# Antibody Fv design against ComEA

The target is competence protein ComEA from Oceanospirillales.

Target sequence: MIKHFFTALLVLILSTSSMAFAEGKSAKININTASAKTLDKELKYVGETIAKRIVEYRRKHGNFSSIEELSNVRGIGKKVVEANKKNVVVQ

Starting heavy (HC) and light (LC) chains, each numbered sequentially: VH: QVQLVQSGAEVKKPGASVKVSCKGSGYDFTDYYIHWVRQAPGQRLEWIGEILPKNGNAKYNQKFKGRVTLTVDISASTAYMELSSLRSEDTAVYYCARSDDFIEFDIWGQGTLVTVSS VL: DVVMTQSPLSLPVTPGEPASISCRSSQSLVTEFGDNMLNWYLQKPGQSPQLLIYGVSNRFSGVPDRFSGSGSGTDFTLKISRVEAEDVGVYYCMQDFEASWTFGQGTKVEIK

Predicted starting complex, target first:
């Protein structure tokens, strides 16, 4: 009885904390907050040069309002947007 | 030669709207932002907003958001700024200017005087 | 908004003499990549503004080498080594670090 209750509570606490961190980290990259290093590492077809352009774009032109707005960054076209759109958020 | 040519001067009453045009020539119109900047008499330059012609994506100075609309007609290589609910303090010269990713306002239009008076 | 402050606001000069214009920003204009996002424009009497200097110190095409820019962070300077009659007008600094982009008040350079 007590073991199952503590095990369920511990799993819930760990699941909630791990899920929040894991879901935020593994599922989605926030293009409005991620560093150039993270964008370089995590986005398909995005290297160091293009990752810098993403960071520069959002600073000069304001936060991205949609994932499609990535294509306003020089060197990002439809292929790059499609490859990343399921793993990117604009929060 | 690269140039931006704006529509002529406008005289408006308070509460009206004005639409200023900016035609680009001598370059690929879709590759450069068009910005709008105004200068009231004796005042500093004030940024209004920007538009990227290739997709019509516009961003605005919050001071003007809700009263200003930026649009483009790619086929005419022309950008437009419409300012609504005009007040006397909107009396100014309105400029368009172009930018790429790194160099801001490298070419300016000649300016359009908008006078708002009762 | 980033506040841009110029001094002096009025600068009477004798032709052949140097001129110096200060621009200060309310926050650093340095990017995480080390670039300073500060530009200079000249508005000659009755004309549209024209670009002089971008990225603090880079002269735009056709700008004479008597114009030079310097500074970093929050403090920037435009220098004219020997003022010519054609240099009269209002000089503006502008930050393109973040939207909304903002200009200084202007410095009127005129022949005394």
């Amino acid at each position: 009885m007590i073991k199952h209750f503590f095990t369920a509570l511990l799993v819930l606490i760990l699941s909630t904390s791990s899920m929040a961190f894991a879901e935020g980290k593994s599922a989605k990259i926030n293009i409005n907050t991620a560093s150039a290093k993270t964008l370089d590492k995590e986005l398909k077809y995005v290297g160091e040069t293009i990752a810098k352009r993403i960071v520069e774009y959002r600073r000069k032109h304001g936060n991205f309002s949609s994932i499609e707005e990535l294509s306003n960054v020089r060197g990002i076209g439809k292929k790059v947007v499609e490859a990343n759109k399921k793993n990117v958020v604009v929060q | 030669q690269v140039q931006l040519v704006q529509s002529g001067a406008e005289v408006k009453k308070p509460g009206a709207s004005v639409k200023v045009s900016c035609k680009g020539s001598g370059y690929d119109f879709t590759d450069y932002y068009i910005h709008w900047v105004r200068q009231a008499p004796g005042q500093r330059l004030e940024w209004i907003g920007e538009i990227l012609p290739k997709n019509g994506n516009a961003k605005y100075n919050q001071k003007f958001k809700g009263r200003v609309t930026l649009t483009v007609d790619i086929s005419a290589s022309t950008a437009y700024m419409e300012l609504s609910s005009l007040r006397s303090e909107d009396t100014a010269v309105y400029y368009c200017a172009r930018s790429d990713d790194f160099i801001e306002f490298d070419i300016w239009g000649q300016g359009t005087l908008v006078t708002v008076s009762s | 908004d980033v506040v841009m402050t110029q001094s002096p606001l009025s600068l009477p000069v004798t032709p052949g003499e140097p001129a110096s214009i200060s621009c200060r920003s309310s926050q650093s204009l340095v990017t995480e990549f080390g670039d300073n996002m500060l530009n200079w424009y000249l508005q000659k009497p009755g004309q549209s503004p024209q670009l002089l200097i971008y990225g603090v110190s880079n002269r735009f095409s056709g700008v004479p080498d008597r114009f030079s820019g310097s500074g970093s962070g929050t403090d920037f300077t435009l220098k004219i080594s020997r003022v010519e009659a054609e240099d009269v007008g209002v000089y503006y600094c502008m930050q393109d670090f973040e939207a909304s982009w903002t200009f200084g008040q202007g410095t009127k350079v005129e022949i005394k």

Nothing here rests on measurement; every structure and outcome is a prediction.

Round 1. HC K54S and LC A99E replace residues that hydrogen-bond to the target backbone, at S71 and K60 respectively. The variant is far less likely to bind, by the model, so the starting design remains the baseline. No reliable pose emerges, leaving no contacts to interpret and no way to separate the two changes.

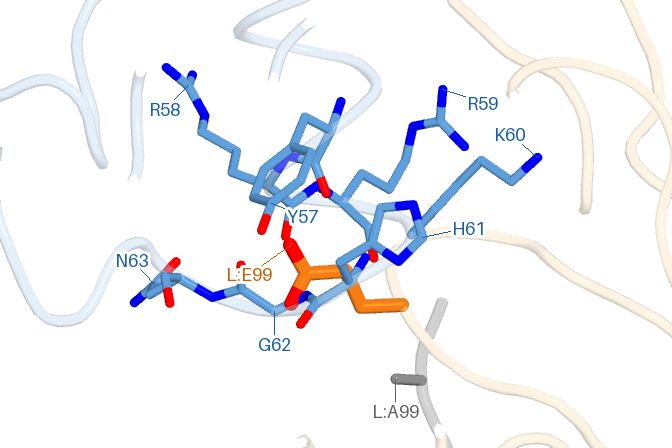
LC A99E is overlaid on the earlier pose near target R59, K60 and H61, with the old side chain gray, the new one orange and target residues blue. Throughout, dashed lines are the polar contacts of just the one model drawn; the text follows the consensus of the predictions, so the two can differ.

Round 2. LC E98R reverses the charge of a CDR-L3 residue that only grazes target R59 and K60. It outperforms the baseline in silico and is carried forward. The arginine is just as peripheral, while elsewhere LC D35 gains a salt bridge to target K52 and HC K59 loses hydrogen bonds to the target backbone. These contacts do not readily explain why a positive charge helps beside two basic residues.

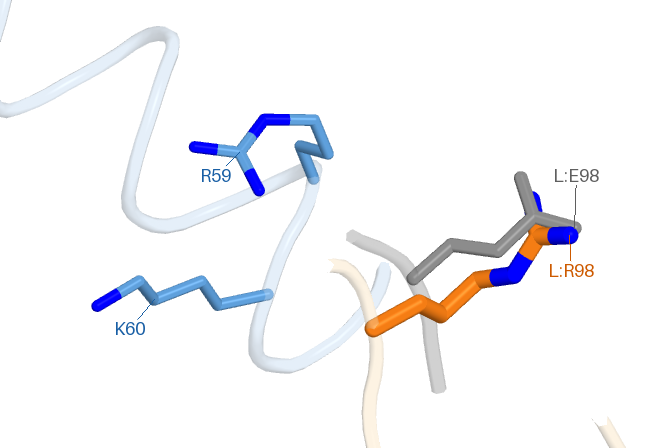
LC E98R is shown with target R59 and K60.

Round 3. LC M37D replaces a CDR-L1 methionine that brushes target R59 and K60, and LC A99P replaces an alanine hydrogen-bonded, backbone to backbone, with K60. The predicted effect is positive, and both join the baseline. LC D37 forms a salt bridge with target R59, while LC P99 trades the hydrogen bond for packing against target K60 and H61. Charge pairing or a stiffer CDR-L3 could account for the gain, but neither change is isolated.

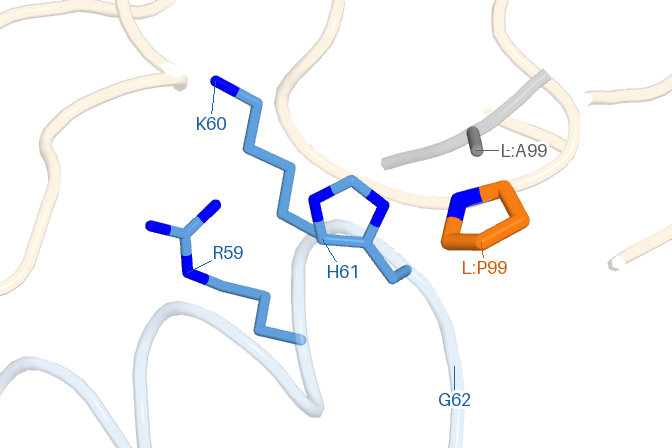
LC A99P is shown with target R59, K60, H61 and G62.

Round 4. HC E104V removes a CDR-H3 glutamate that forms a salt bridge with target K60. By the model, this design is more likely to bind, and it becomes the baseline. The valine makes no lasting target contact, but LC D37 now pairs with target K60 as well as R59. With LC D96 also serving that lysine, the glutamate may have been surplus charge in a crowded acidic site.

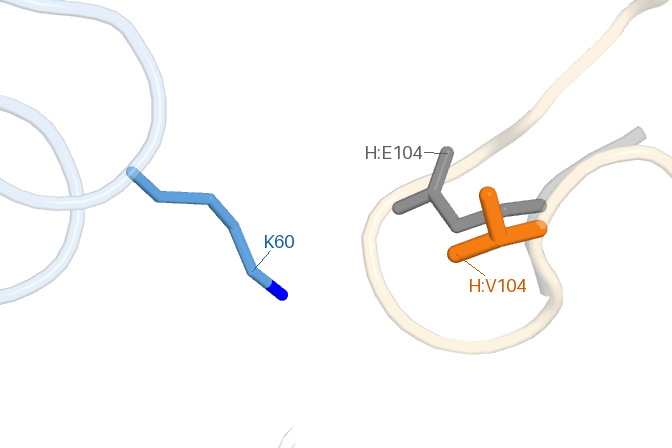
HC E104V is shown with target K60.

Round 5. LC F97Y adds a hydroxyl to a residue that lies against target R59 and hydrogen-bonds to it through the backbone. The predicted effect is neutral, and the baseline stands. Tyrosine preserves both interactions, suggesting that the ring does the useful packing and the hydroxyl adds little.

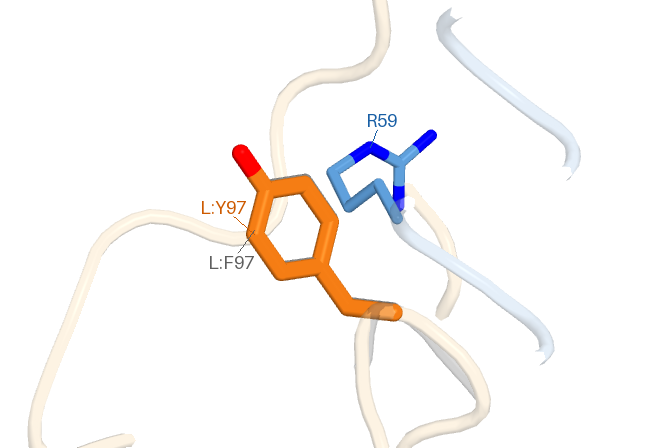
LC F97Y is shown with target R59.

Round 6. HC F102S removes a CDR-H3 ring that rests on target R74. The variant performs about as well as the baseline in silico and is not adopted. Serine finds no consistent partner, so this packing appears dispensable, at least when a small, uncharged residue takes the ring's place.

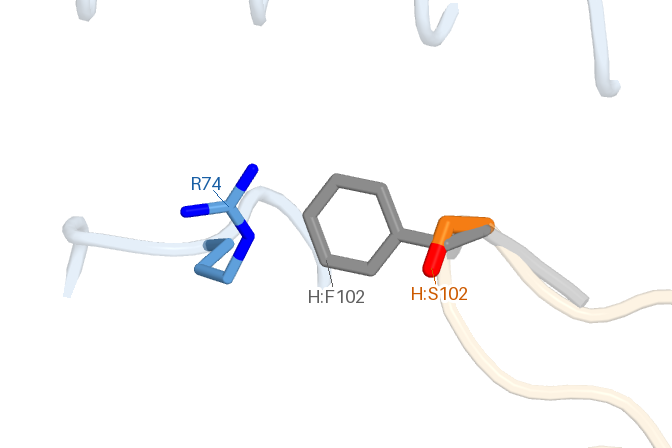
HC F102S is shown with target R74.

Round 7. HC N57T alters a CDR-H2 residue packed against target E69, and HC I103D puts an acid at a CDR-H3 position with no persistent target contact. Together they underperform badly in silico and are dropped. The pose shifts, with HC T57 skimming target N72 and HC D103 skimming target K60 and H61. HC E50 loses its packing on target H61, and HC K59 its hydrogen bond to the target N63 backbone. Either change could be responsible.

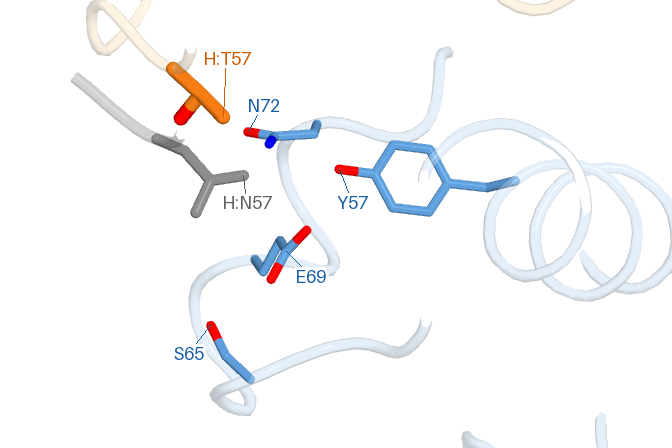
HC N57T is shown with target Y57, S65, E69 and N72.

Round 8. HC I103D is paired with LC F97Y; the isoleucine has no regular target partner, while the phenylalanine engages target R59. The predicted effect is strongly negative, and neither is kept. The tyrosine retains the old contacts, and HC D103 gains a salt bridge to target K60 and a hydrogen bond to H61. However, HC E50, N57 and K59 lose contacts with target H61, E69 and N63 respectively. Since LC F97Y alone is neutral, the aspartate is the likelier cause.

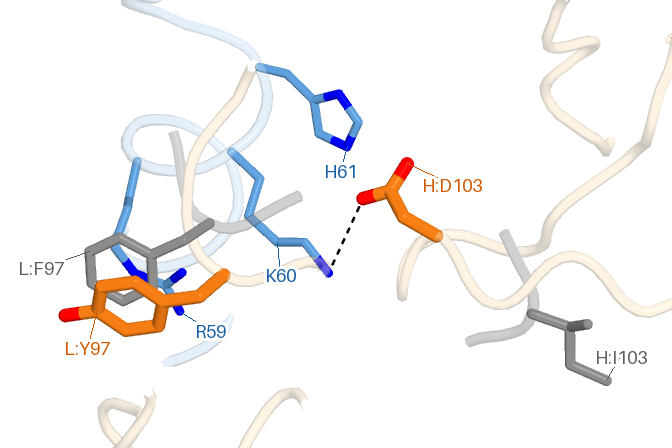
LC F97Y and HC I103D are shown with target R59, K60 and H61.

Round 9. HC F102R replaces the ring on target R74, and LC R98Q replaces an arginine that, in the current baseline, packs against target R59. The model rates the pair far less likely to bind, so the baseline holds. HC R102 has no stable contact, LC Q98 only brushes target R59, and HC D101 stops packing on target R74. Because serine is tolerated at HC 102, losing the ring seems an insufficient reason. Repulsion from R74 or loss of the LC arginine could each contribute.

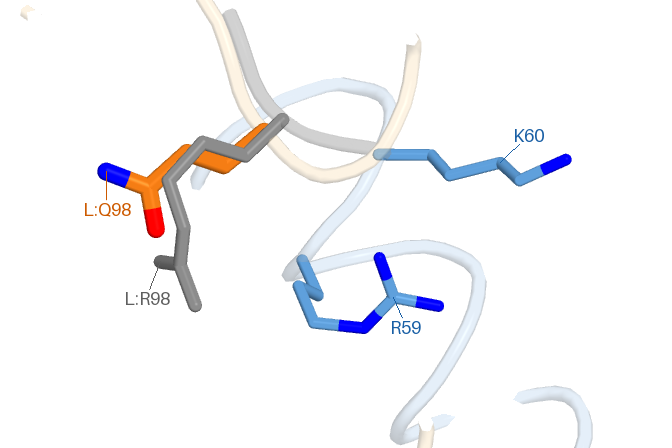
LC R98Q is shown with target R59 and K60.

Round 10. LC D96N neutralizes an aspartate salt-bridged to target K60, while LC F97Y again modifies the ring on target R59. The design is about as likely to bind as the baseline, by the model, and is not retained. LC N96 makes only marginal contact with the lysine, and the tyrosine behaves as before. The salt bridge appears expendable, perhaps because LC D37 supplies another.

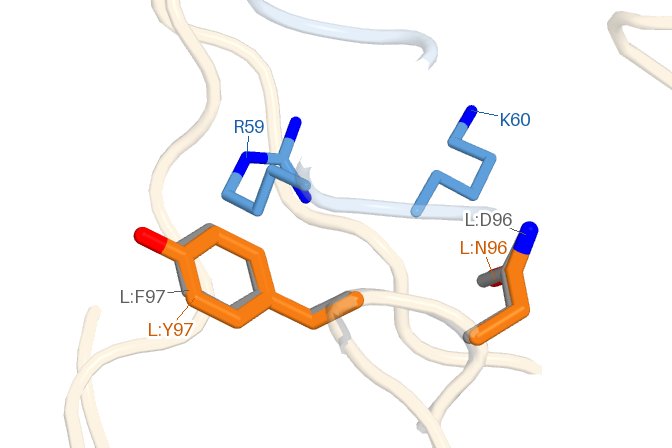
LC F97Y and LC D96N are shown with target R59 and K60.

Round 11. HC I103D comes alone, replacing the isoleucine that makes no sustained target contact. It underperforms by a wide margin in silico and is discarded. The aspartate forms a salt bridge with target K60, yet the same HC E50, N57 and K59 contacts disappear as in round 8. This change is therefore enough to cause a large predicted loss. The isoleucine may support the antibody's loops, or another acid near the lysine may draw the target away from CDR-H2.

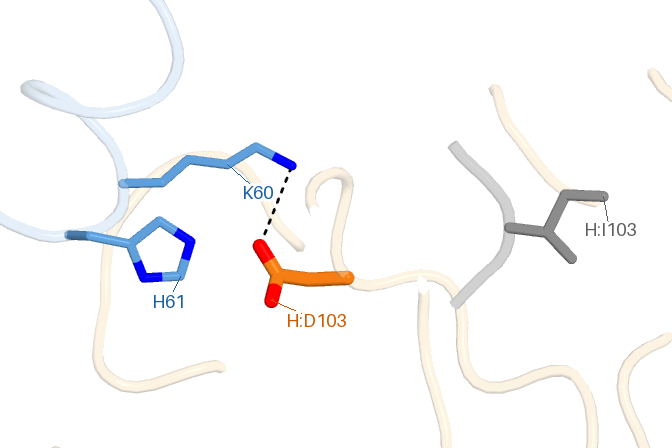
HC I103D is shown with target K60 and H61, with the old binder overlaid on the new pose.

Round 12. LC D96W substitutes a bulky aromatic for the aspartate paired with target K60. The predicted effect is sharply negative, leaving the baseline in place. The model settles on no dependable pose. As asparagine is tolerated here, crowding is a more plausible explanation than the lost charge.

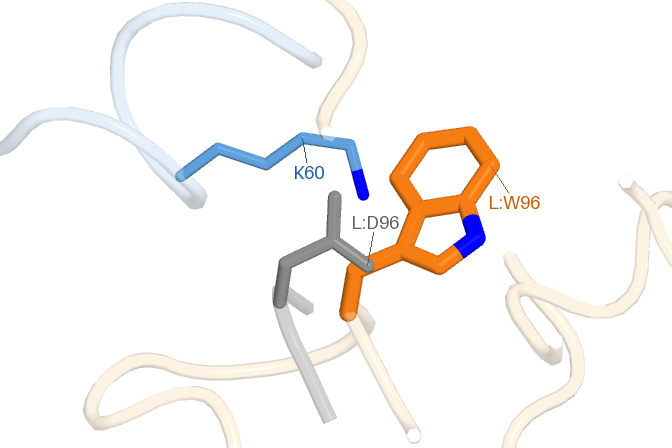
LC D96W is shown with target K60.

Round 13. HC F102I and LC T31L change residues that rest against target R74 and R59 respectively. In silico the variant greatly underperforms, and it is set aside. LC L31 still packs on target R59, but HC I102 has no steady partner, and HC D101 loses both its packing and its salt bridge with target R74. A branched side chain may distort CDR-H3 where serine does not, although the leucine cannot be ruled out.

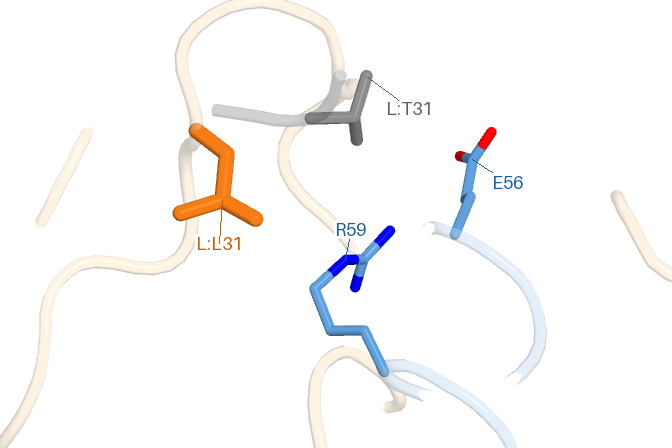
LC T31L is shown with target E56 and R59.

Round 14. LC F97E puts an acid in place of the ring lying against target R59. Binding is far less likely, by the model, and the phenylalanine stays. Glutamate keeps the backbone hydrogen bond and packing but forms no salt bridge, and neighboring LC R98 loses its packing on target R59. Given that tyrosine is accepted, the position seems to favor a flat aromatic surface over an opposite charge.

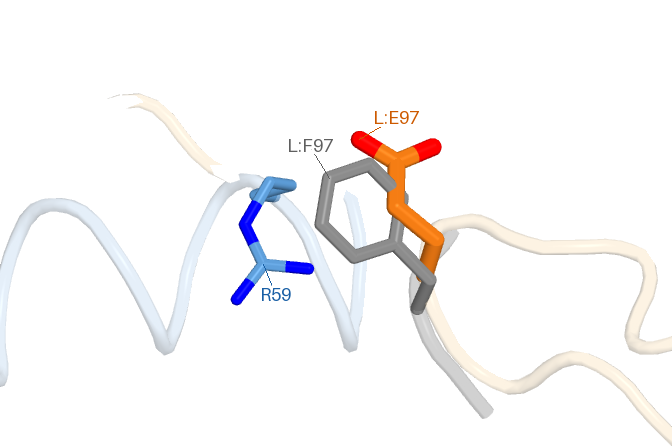
LC F97E is shown with target R59.

Round 15. LC F33L shrinks a CDR-L1 side chain that spans K52, R53 and E56 on a target helix. The predicted effect is large and negative, so the baseline is unchanged. Leucine reaches only K52, and packing is also lost between HC N57 and target E69 and between LC P99 and target H61. The broad ring probably steadies the whole pose from this helix.

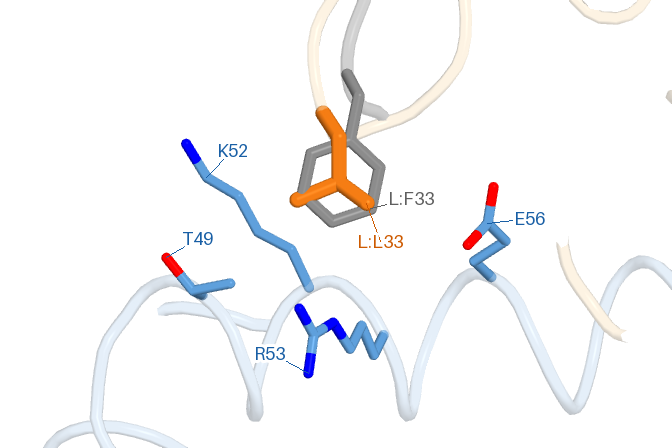
LC F33L is shown with target T49, K52, R53 and E56.

The best design is the baseline from round 4, carrying HC E104V and LC M37D, E98R and A99P. It far outperforms the start in silico, and its interface is predicted with confidence.

Final sequences: VH: QVQLVQSGAEVKKPGASVKVSCKGSGYDFTDYYIHWVRQAPGQRLEWIGEILPKNGNAKYNQKFKGRVTLTVDISASTAYMELSSLRSEDTAVYYCARSDDFIVFDIWGQGTLVTVSS VL: DVVMTQSPLSLPVTPGEPASISCRSSQSLVTEFGDNDLNWYLQKPGQSPQLLIYGVSNRFSGVPDRFSGSGSGTDFTLKISRVEAEDVGVYYCMQDFRPSWTFGQGTKVEIK

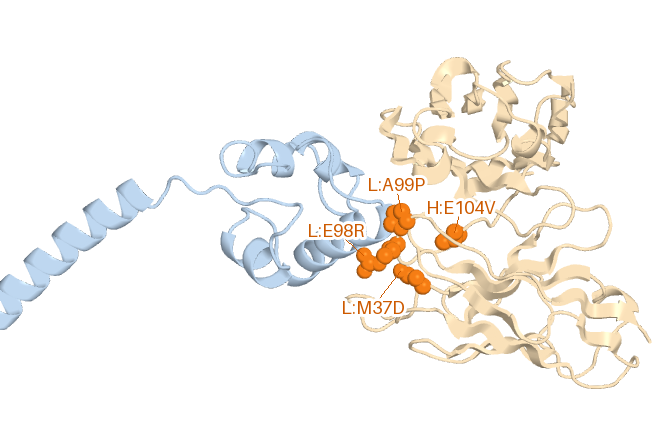
The final complex shows the target in pale blue and the binder in pale orange, with side chains that differ from the start as orange spheres.

The predictions favor a binder centered on target R59, K60 and H61. LC D37 offers an acid to the first two, LC P99 packs against the last two, and LC W101 hydrogen-bonds to the K60 backbone. They favor an aromatic ring at LC 97, arginine over glutamate at LC 98, and phenylalanine over leucine at LC 33. On the heavy chain, Y33 and E50 hold target H61, L52 and N55 meet target N72, and the charged K59 and D101 pair with target E69 and R74 respectively, though none of these six is varied.

The predictions disfavor a bulky residue at LC 96 and an acid at LC 97, and they prefer isoleucine at HC 103 and valine at HC 104 to acids that would pair with target K60. HC 102 accepts phenylalanine or serine, while arginine and isoleucine remain suspect from paired changes. On this basic surface, an extra salt bridge is best avoided when it comes at the expense of the CDR-H2 contacts with target H61, N63 and E69.